# Mutating a minibinder against a Planctomycetota thioesterase domain

A helical phenylalanine stands out at this site on a thioesterase domain-containing protein from Planctomycetota. In the starting model, hydrophobic side chains of a 65-residue minibinder gather around its ring, beside a target strand that offers backbone hydrogen bonds. All structures and binding effects described here come from computation, not from measurement.

Target sequence: MYHYQTTIRLHQTDAAGVVFFSHLFVIAHDAYESFLESRLPLNAVLSDGKYIIPIVRAQADYLLPLALSEKICVELSLDQIGESSFSLNYIVKNSNMESAARLKTTHAIRLKKNQEKVPVPDSVKNALEALH

Starting binder: SDFYLEVDARLLYRDEDGNVYRVHLEFRVYYDGRVEMVEDARDEDGEPVRVNVPVDYDDLRVLFN

Computed backbone of the complex, before any changes:
């Protein structure tokens, strides 16, 4: 499991001072990116121009509101690795360590040049296995 | 050309009287920037509800990289 800590910023909140749900997907993506960069230089995968790794499905259950300036923790774990895709689970903990949201994202591996689905590269699989 | 991110979210909605309840949203974000609601928002019983959820779907473009 990977832990990503951040603080809720003003631009992530609505007029009532709580997080817009769409921004929570961006926060989850930041956690995923932080993890993957710690195991596999993301620029080495993307900067050689070979792959893109788009999210193709996202699910979220919002359980408790998250307020401006609240310190949160995103707990990232591996759901599964498919042939050309992988899925990640996210538990967002509030400042009291209560589960405020649960998310799941499904990522596809595609060639950058033609967007064709391709198998998950071994370097990516090895990185993702660190989430056990 | 019709590639998209499918989003399925259950969120807390506060109405104008301050009441908080859960709604279910399903929408698609296309690679070309279009956003399409799959169906009307639904309450916990699955019934359609009208909600004003101000969402800037352009912020979701980062998810395609």
């Amino acid at each position: 499991m990977y832990h990503y800590q951040t603080t809720i910023r003003l631009h992530q909140t609505d007029a009532a001072g709580v997080v817009f749900f769409s921004h929570l997907f961006v926060i989850a993506h930041d956690a995923y990116e932080s993890f993957l960069e710690s195991r596999l230089p993301l620029n080495a995968v993307l900067s050689d121009g070979k792959y893109i790794i788009p999210i193709v499905r996202a699910q979220a259950d919002y359980l408790l509101p998250l307020a401006l300036s609240e310190k949160i923790c995103v707990e990232l774990s591996l759901d599964q690795i498919g042939e050309s895709s992988f899925s990640l689970n996210y538990i967002v903990k509030n400042s009291n360590m209560e589960s405020a949201a649960r998310l799941k994202t499904t990522h596809a591996i595609r060639l950058k040049k033609n967007q064709e689905k391709v198998p998950v590269p071994d370097s990516v699989k090895n990185a993702l296995e660190a989430l056990h | 050309s019709d590639f998209y991110l499918e989003v399925d979210a259950r969120l807390l909605y506060r109405d104008e009287d301050g009441n908080v309840y859960r709604v279910h949203l399903e929408f698609r974000v296309y690679y070309d920037g279009r956003v399409e609601m799959v169906e009307d928002a639904r309450d916990e019983d699955g019934e359609p509800v009208r909600v004003n959820v101000p969402v800037d779907y352009d912020d979701l473009r980062v998810l395609f990289n």

The binder's first strand pairs with the target strand running from Val56 to Tyr62, while its helix lies against target Ser22, His23, Phe25, Val26 and His29. The central phenylalanine is target Phe21. Each candidate is made from, and compared with, the best design so far, called the parent sequence. Mutations always refer to the binder.

## 1. D8E and F27H

Together, D8E and F27H leave predicted binding about the same. On the first strand, Glu8 keeps the backbone hydrogen bonds to target Ala58 and Ala60, and its longer side chain reaches Gln59. On the second strand, His27 rests against target Phe21 as the phenylalanine did, so a more polar ring appears tolerable in this combination. Neither mutation is kept.

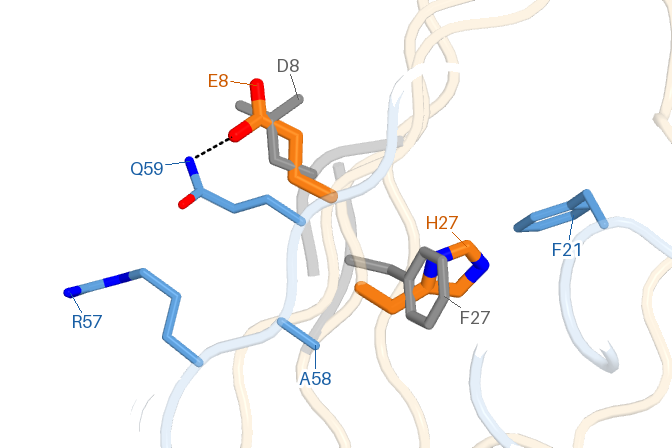
D8E and F27H with target Phe21, Arg57, Ala58 and Gln59; old side chains are gray, new ones orange and target residues blue. Here and below, any dashes link polar atoms that lie close in one sampled model; some don't hold up in repeat predictions, and the text doesn't count them.

## 2. L11F

The L11F candidate is predicted to bind far more tightly. Like the leucine it replaces, Phe11 on the first strand touches target Phe21 and Tyr62, but a broad, flat ring probably fits these aromatic neighbors better. Binder Ala9 also gains contact with target Phe25, and binder Tyr13 with target Phe20, while binder Asp59 loses its hold on target His23. This candidate becomes the parent sequence.

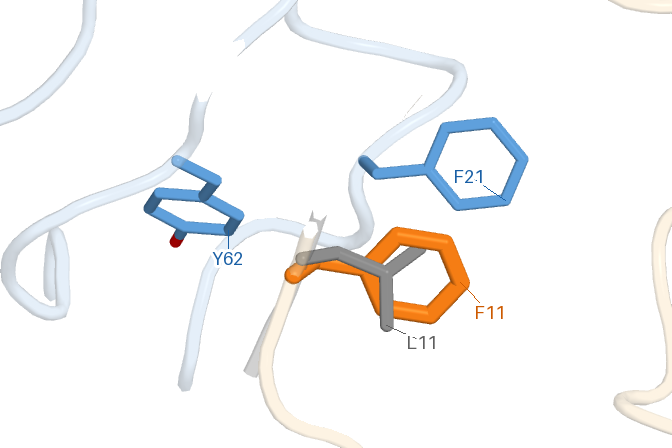
L11F beside target Phe21 and Tyr62.

## 3. Y4K and L5Q

Combining Y4K with L5Q is computed to be strongly unfavorable. Position 4 only grazes target Val56, whether as tyrosine or lysine. Its strand neighbor Leu5 lies against target Ile55, Val56 and Arg57, and Gln5 trades that packing for a hydrogen bond to the Ile55 backbone. Binder Phe3 and Tyr13 also lose their contacts. Reduced hydrophobic burial at position 5 is a plausible cause, though the two mutations are not separated.

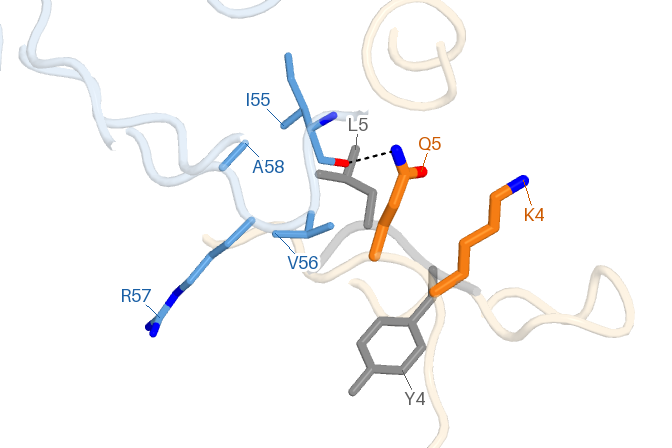
L5Q and Y4K near target Ile55, Val56, Arg57 and Ala58.

## 4. F3D and N52P

With F3D and N52P, the binder is expected to be weaker. Phe3, in the N-terminal loop, leans on target Arg110 and Gln115, and Asp3 replaces these contacts with a salt bridge to Arg110. Loop position 52 has no lasting target contact before or after. Binder Ala9, Tyr13 and Val62 lose hydrophobic contacts, while Glu6 and Pro54 gain some packing. The new charge pair does not secure a net benefit, but either mutation could be responsible for the loss.

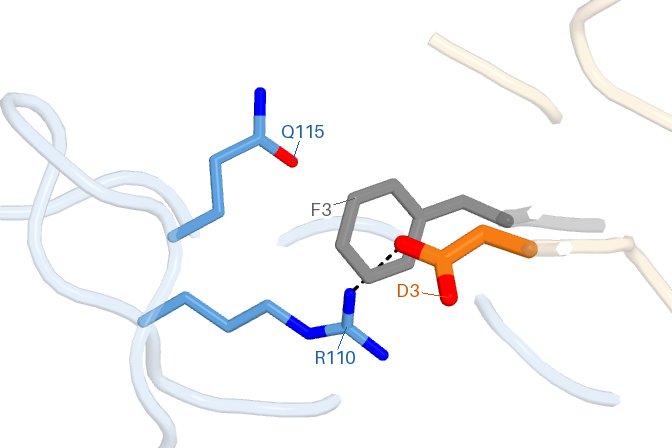
F3D with target Arg110 and Gln115.

## 5. V38R

V38R is predicted to weaken binding. Neither valine nor arginine at this position on the third strand touches the target consistently, so the contacts offer no explanation. Valine favors strands, and its removal may affect the binder's own sheet.

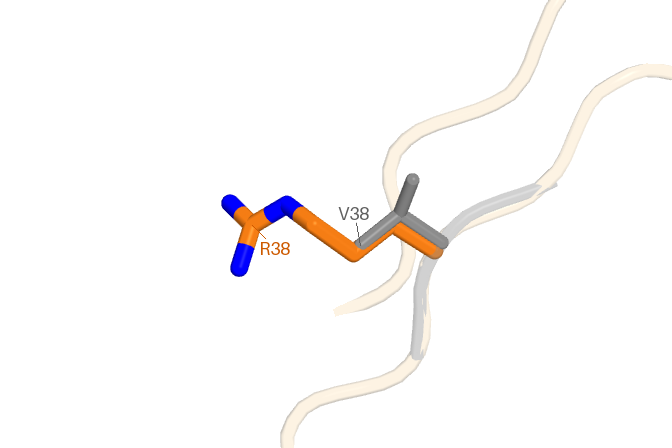
V38R, with no target residue close enough to be drawn.

## 6. V62Q

The V62Q candidate is expected to be a much weaker binder. Val62, on the binder helix, meets target Val26. Glutamine still reaches that residue, but the adjacent binder Leu63 loses contact with target Phe25. A longer, polar side chain probably suits this nonpolar spot poorly and disturbs the seating of the helix.

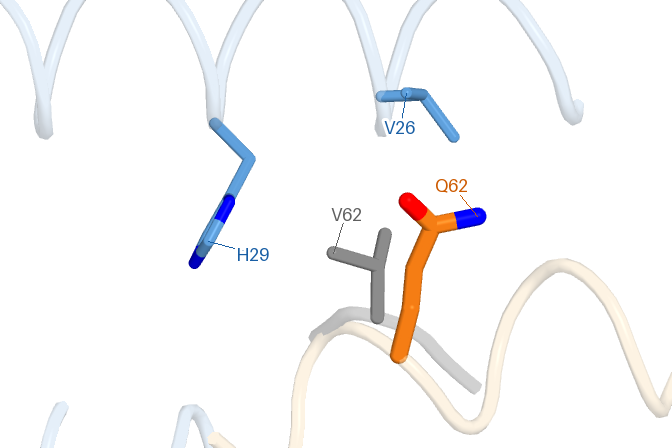
V62Q near target Val26 and His29.

## 7. F3L and V62A

The pair F3L and V62A is computed to be highly unfavorable. Leu3 only brushes target Val56, Arg110 and Gln115, whereas phenylalanine lay firmly against the last two. Ala62 no longer reaches target Val26. Both mutations shrink a side chain and remove packing, so either may contribute, and a restored hydrogen bond from binder Asp59 to target His23 does not compensate.

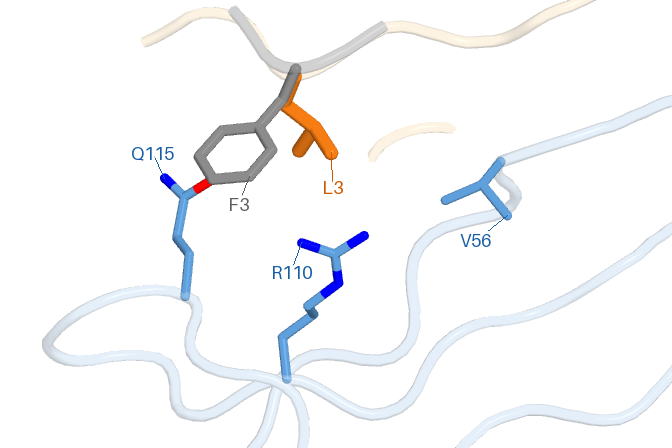
F3L with target Val56, Arg110 and Gln115.

## 8. D8E

On its own, D8E is computed to be essentially neutral. Glutamate retains the backbone bonds to target Ala58 and Ala60 and adds a hydrogen bond to Gln59. Such a bond may gain little if both partners could otherwise bond to water. The parent sequence keeps Asp8.

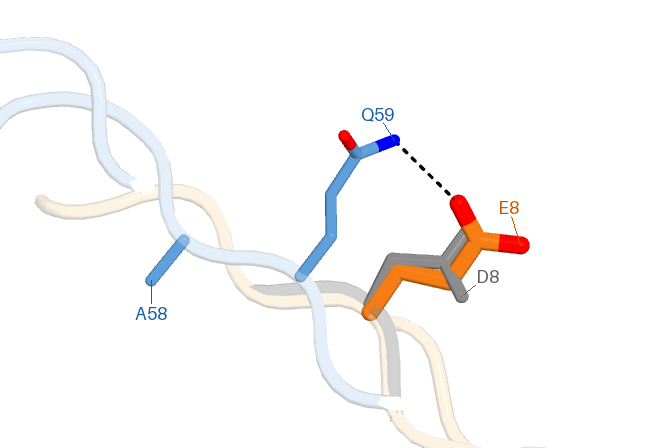
D8E beside target Ala58 and Gln59.

## 9. E6M

The candidate carrying E6M is predicted to bind more weakly. Met6 preserves the strand's backbone bonds to target Val56 and Ala58, but it can only lie alongside Arg57, with which Glu6 formed a salt bridge. Binder Asp59 gains hydrogen bonds to target Ser22 and His23 without making up the difference. The result suggests that a negative charge is useful opposite Arg57.

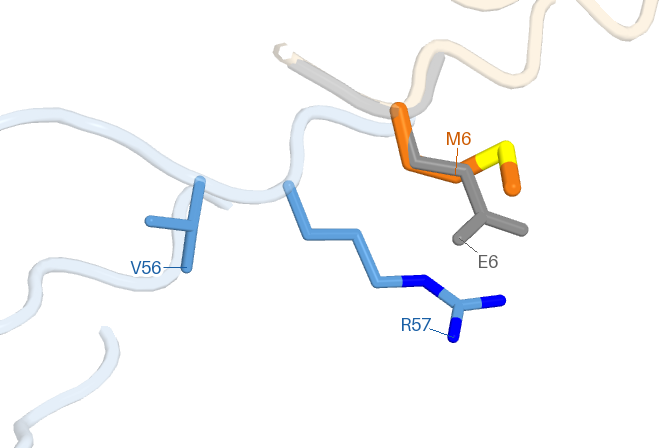
E6M with target Val56 and Arg57.

## 10. F3R and D8E

F3R together with D8E is expected to give a stronger binder. Arg3 keeps the packing against target Arg110 and Gln115 and adds a hydrogen bond to Gln115, while Glu8 maintains the strand pairing. Since D8E alone was neutral in the same parent sequence, the gain most likely comes from F3R.

This puts a positive charge close to target Arg110. Arginines can stack through their flat guanidinium groups, however, and packing plus the new hydrogen bond may outweigh the repulsion. Both mutations join L11F in the parent sequence.

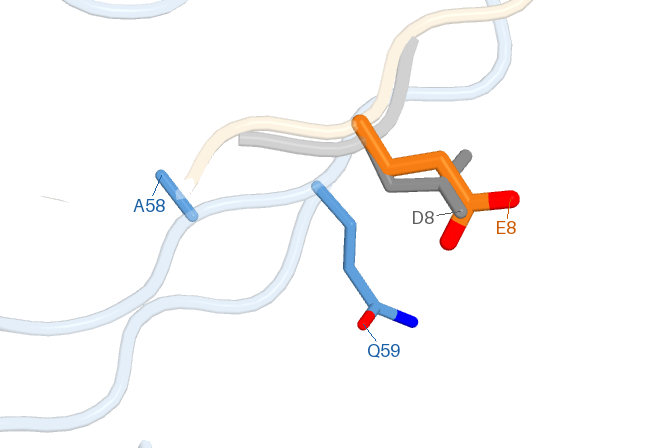
D8E with target Ala58 and Gln59.

## 11. E8D and A9L

Introducing E8D and A9L is predicted to weaken binding sharply. Asp8 keeps the backbone bonds and touches target Gln59. Next along the strand, Ala9 fits against target Phe21 and Phe25, whereas Leu9 contacts Phe21 and Ala60 and loses Phe25. Binder Tyr13 and Val62 also come away from the target. Aspartate and glutamate were interchangeable earlier, so the likelier cause is a leucine too bulky for the space.

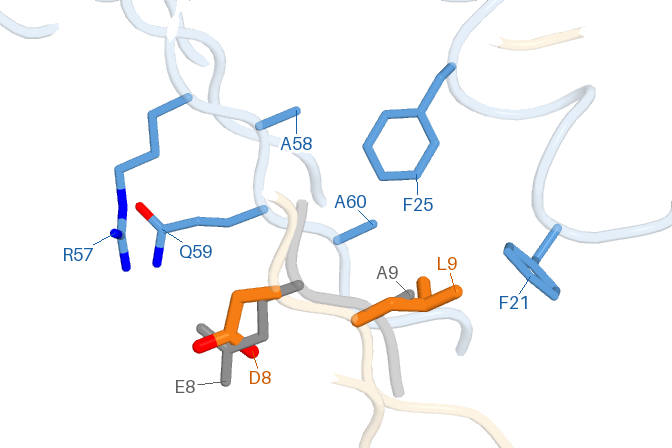
E8D and A9L among target Phe21, Phe25, Arg57, Ala58, Gln59 and Ala60.

## 12. Y13W and L63W

The double mutation Y13W and L63W is computed to be very unfavorable. Trp13, on the first strand, touches target Phe20 as tyrosine did. On the helix, Trp63 retains the leucine's contacts with target Phe25, His29 and Ile55, including the backbone bond to Ile55, and extends to Ala28 and Thr105. Binder Leu60, however, loses target Ser22. The larger ring may displace the helix despite touching more residues, although Y13W could share the cost.

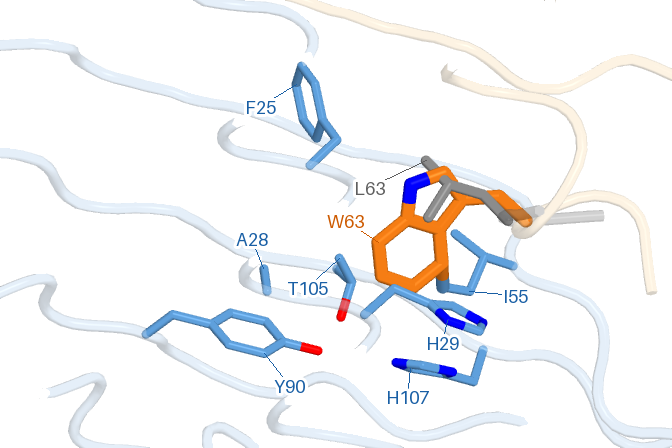
L63W with target Phe25, Ala28, His29, Ile55, Tyr90, Thr105 and His107.

## 13. R3M and L25I

A weaker binder is expected from R3M and L25I. Met3 still lies against target Arg110 and Gln115 and removes the like-charge pairing, but gives up the hydrogen bond to Gln115. Ile25, on the second strand, keeps the contact with target Phe21. The outcome is consistent with a useful Arg3 hydrogen bond, but the different branching of isoleucine may also matter.

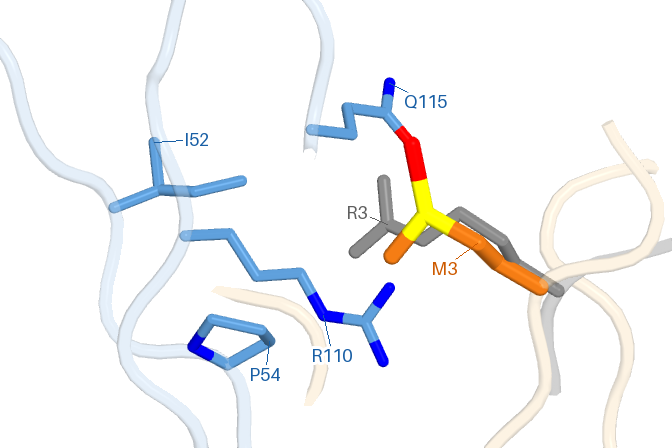
R3M near target Ile52, Pro54, Arg110 and Gln115.

## 14. L5H and V53L

With L5H and V53L, the candidate is predicted to bind much more weakly. Like glutamine before it, His5 exchanges the packing against target Ile55, Val56 and Arg57 for a hydrogen bond to the Ile55 backbone. Binder Leu63 loses its own bond to that backbone. In the loop, Leu53 fails to keep the valine's contact with target Phe20. The repeated pattern points toward a hydrophobic preference at position 5, without isolating it.

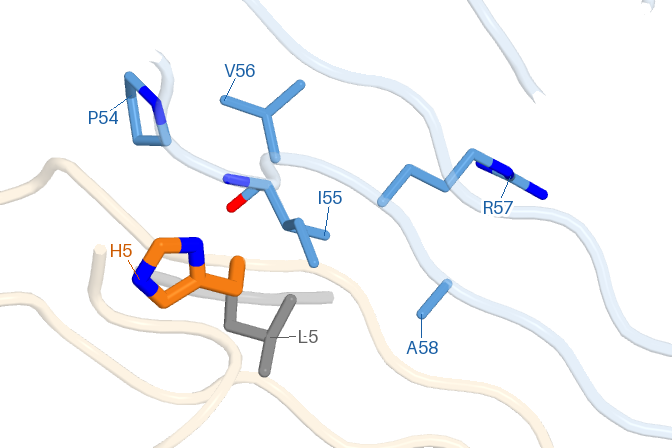
L5H beside target Pro54, Ile55, Val56, Arg57 and Ala58.

## 15. N52K

N52K is computed to be unfavorable. Neither side chain at this loop position makes a persistent target contact, and the only change is a new hydrogen bond from binder Glu8 to target Gln59, which does not explain a loss. The result is also a reason not to attribute the outcome of candidate 4 to F3D alone.

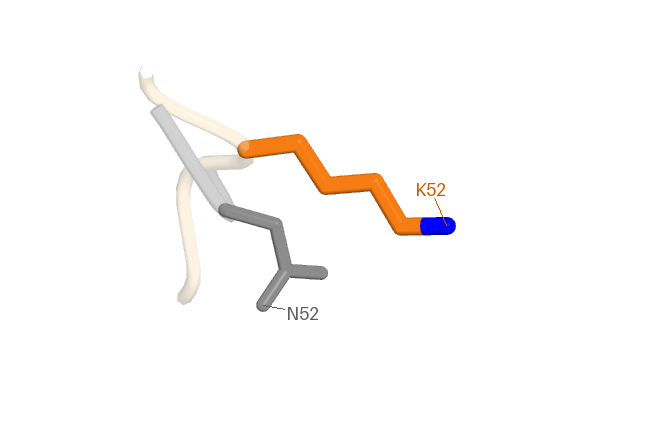
N52K, with no target residue near enough to be shown.

## 16. P48E

Binding is predicted to be weaker with P48E. This loop position makes no stable contact with the target as either residue. Proline restricts the backbone, so glutamate may loosen the loop, but the contacts give no evidence for a cause.

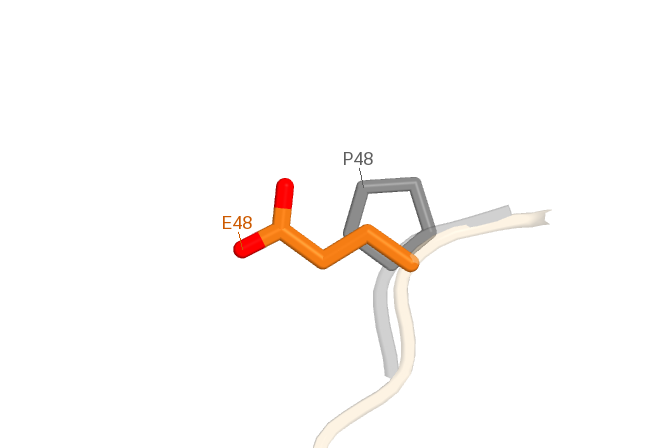
P48E, with no target residue within drawing range.

## 17. L63N

The L63N mutation is expected to yield a far weaker binder. Asn63 leaves the site formed by target Phe25, His29 and Ile55 and touches Val26 instead. Binder Phe64 takes over the contacts with Phe25 and His29 and the backbone bond to Ile55, while binder Val62 loses Val26 and Leu5 loses Arg57. The end of the helix apparently shifts to keep a hydrophobic group in the site, an arrangement that seems a poor substitute for leucine.

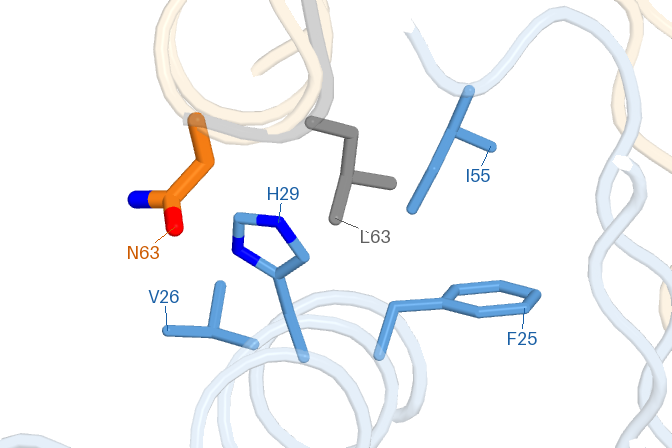
L63N with target Phe25, Val26, His29 and Ile55.

## 18. R3Y and Y13Q

Pairing R3Y with Y13Q is computed to be unfavorable. Tyr3 settles against target Pro54, abandoning Arg110 and Gln115, and Gln13 loses the tyrosine's contact with target Phe20. Binder Phe27 and Val53 also lose their aromatic partners, despite new contacts along the paired strand. Both ends of that strand give up interactions, so the loss cannot be assigned to one mutation.

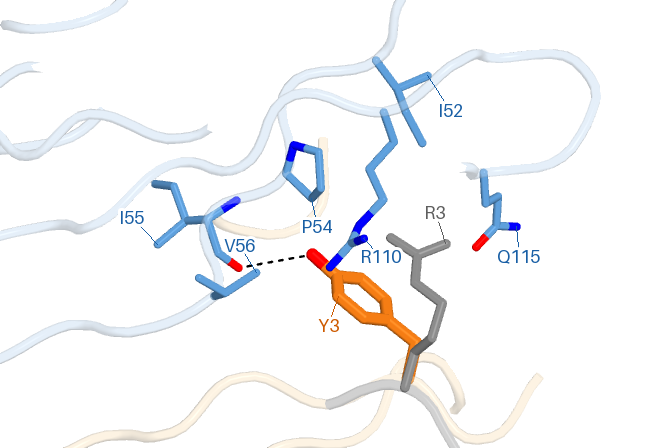
R3Y near target Ile52, Pro54, Ile55, Val56, Arg110 and Gln115.

## The final design and the preferences of the site

The best design is candidate 10, which carries F3R, D8E and L11F. It is predicted to bind far more tightly than the starting binder, and its interface is modelled with confidence.

Final binder: SDRYLEVEARFLYRDEDGNVYRVHLEFRVYYDGRVEMVEDARDEDGEPVRVNVPVDYDDLRVLFN

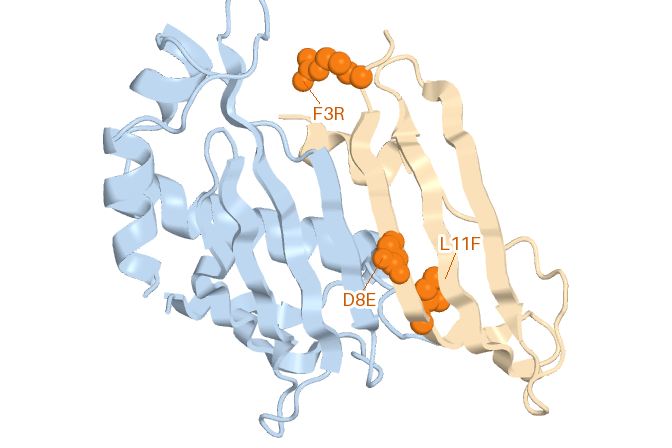
The final complex, with the target pale blue, the binder pale orange and the side chains that differ from the start as orange spheres.

The predictions favor a binder strand paired with target Val56 to Tyr62 through the backbone of binder positions 6, 8 and 10. Glu6 is preferred to methionine opposite target Arg57, Arg10 pairs with target Asp61, and position 8 accepts either acidic residue. At position 3, the best option tried is arginine, which lies against target Arg110 and hydrogen-bonds to Gln115.

Beside the strand, the models favor hydrophobic side chains of matched size. The clearest gain is phenylalanine at position 11, against target Phe21 and Tyr62. Binder Leu25, Phe27 and Val55 also surround Phe21, while Tyr13 and Val53 meet Phe20. On the helix, Val62 suits target Val26, and Leu63 suits Phe25, His29 and Ile55. Paired mutations suggest keeping a leucine at position 5 and a small residue at position 9.

The predictions argue against polar replacements at positions 62 and 63 and, less directly, against polar residues at 5 or extra bulk at 9 and 63. They also favor retaining binder Val38, Pro48 and Asn52, where substitutions are computed to weaken binding even without steady target contact.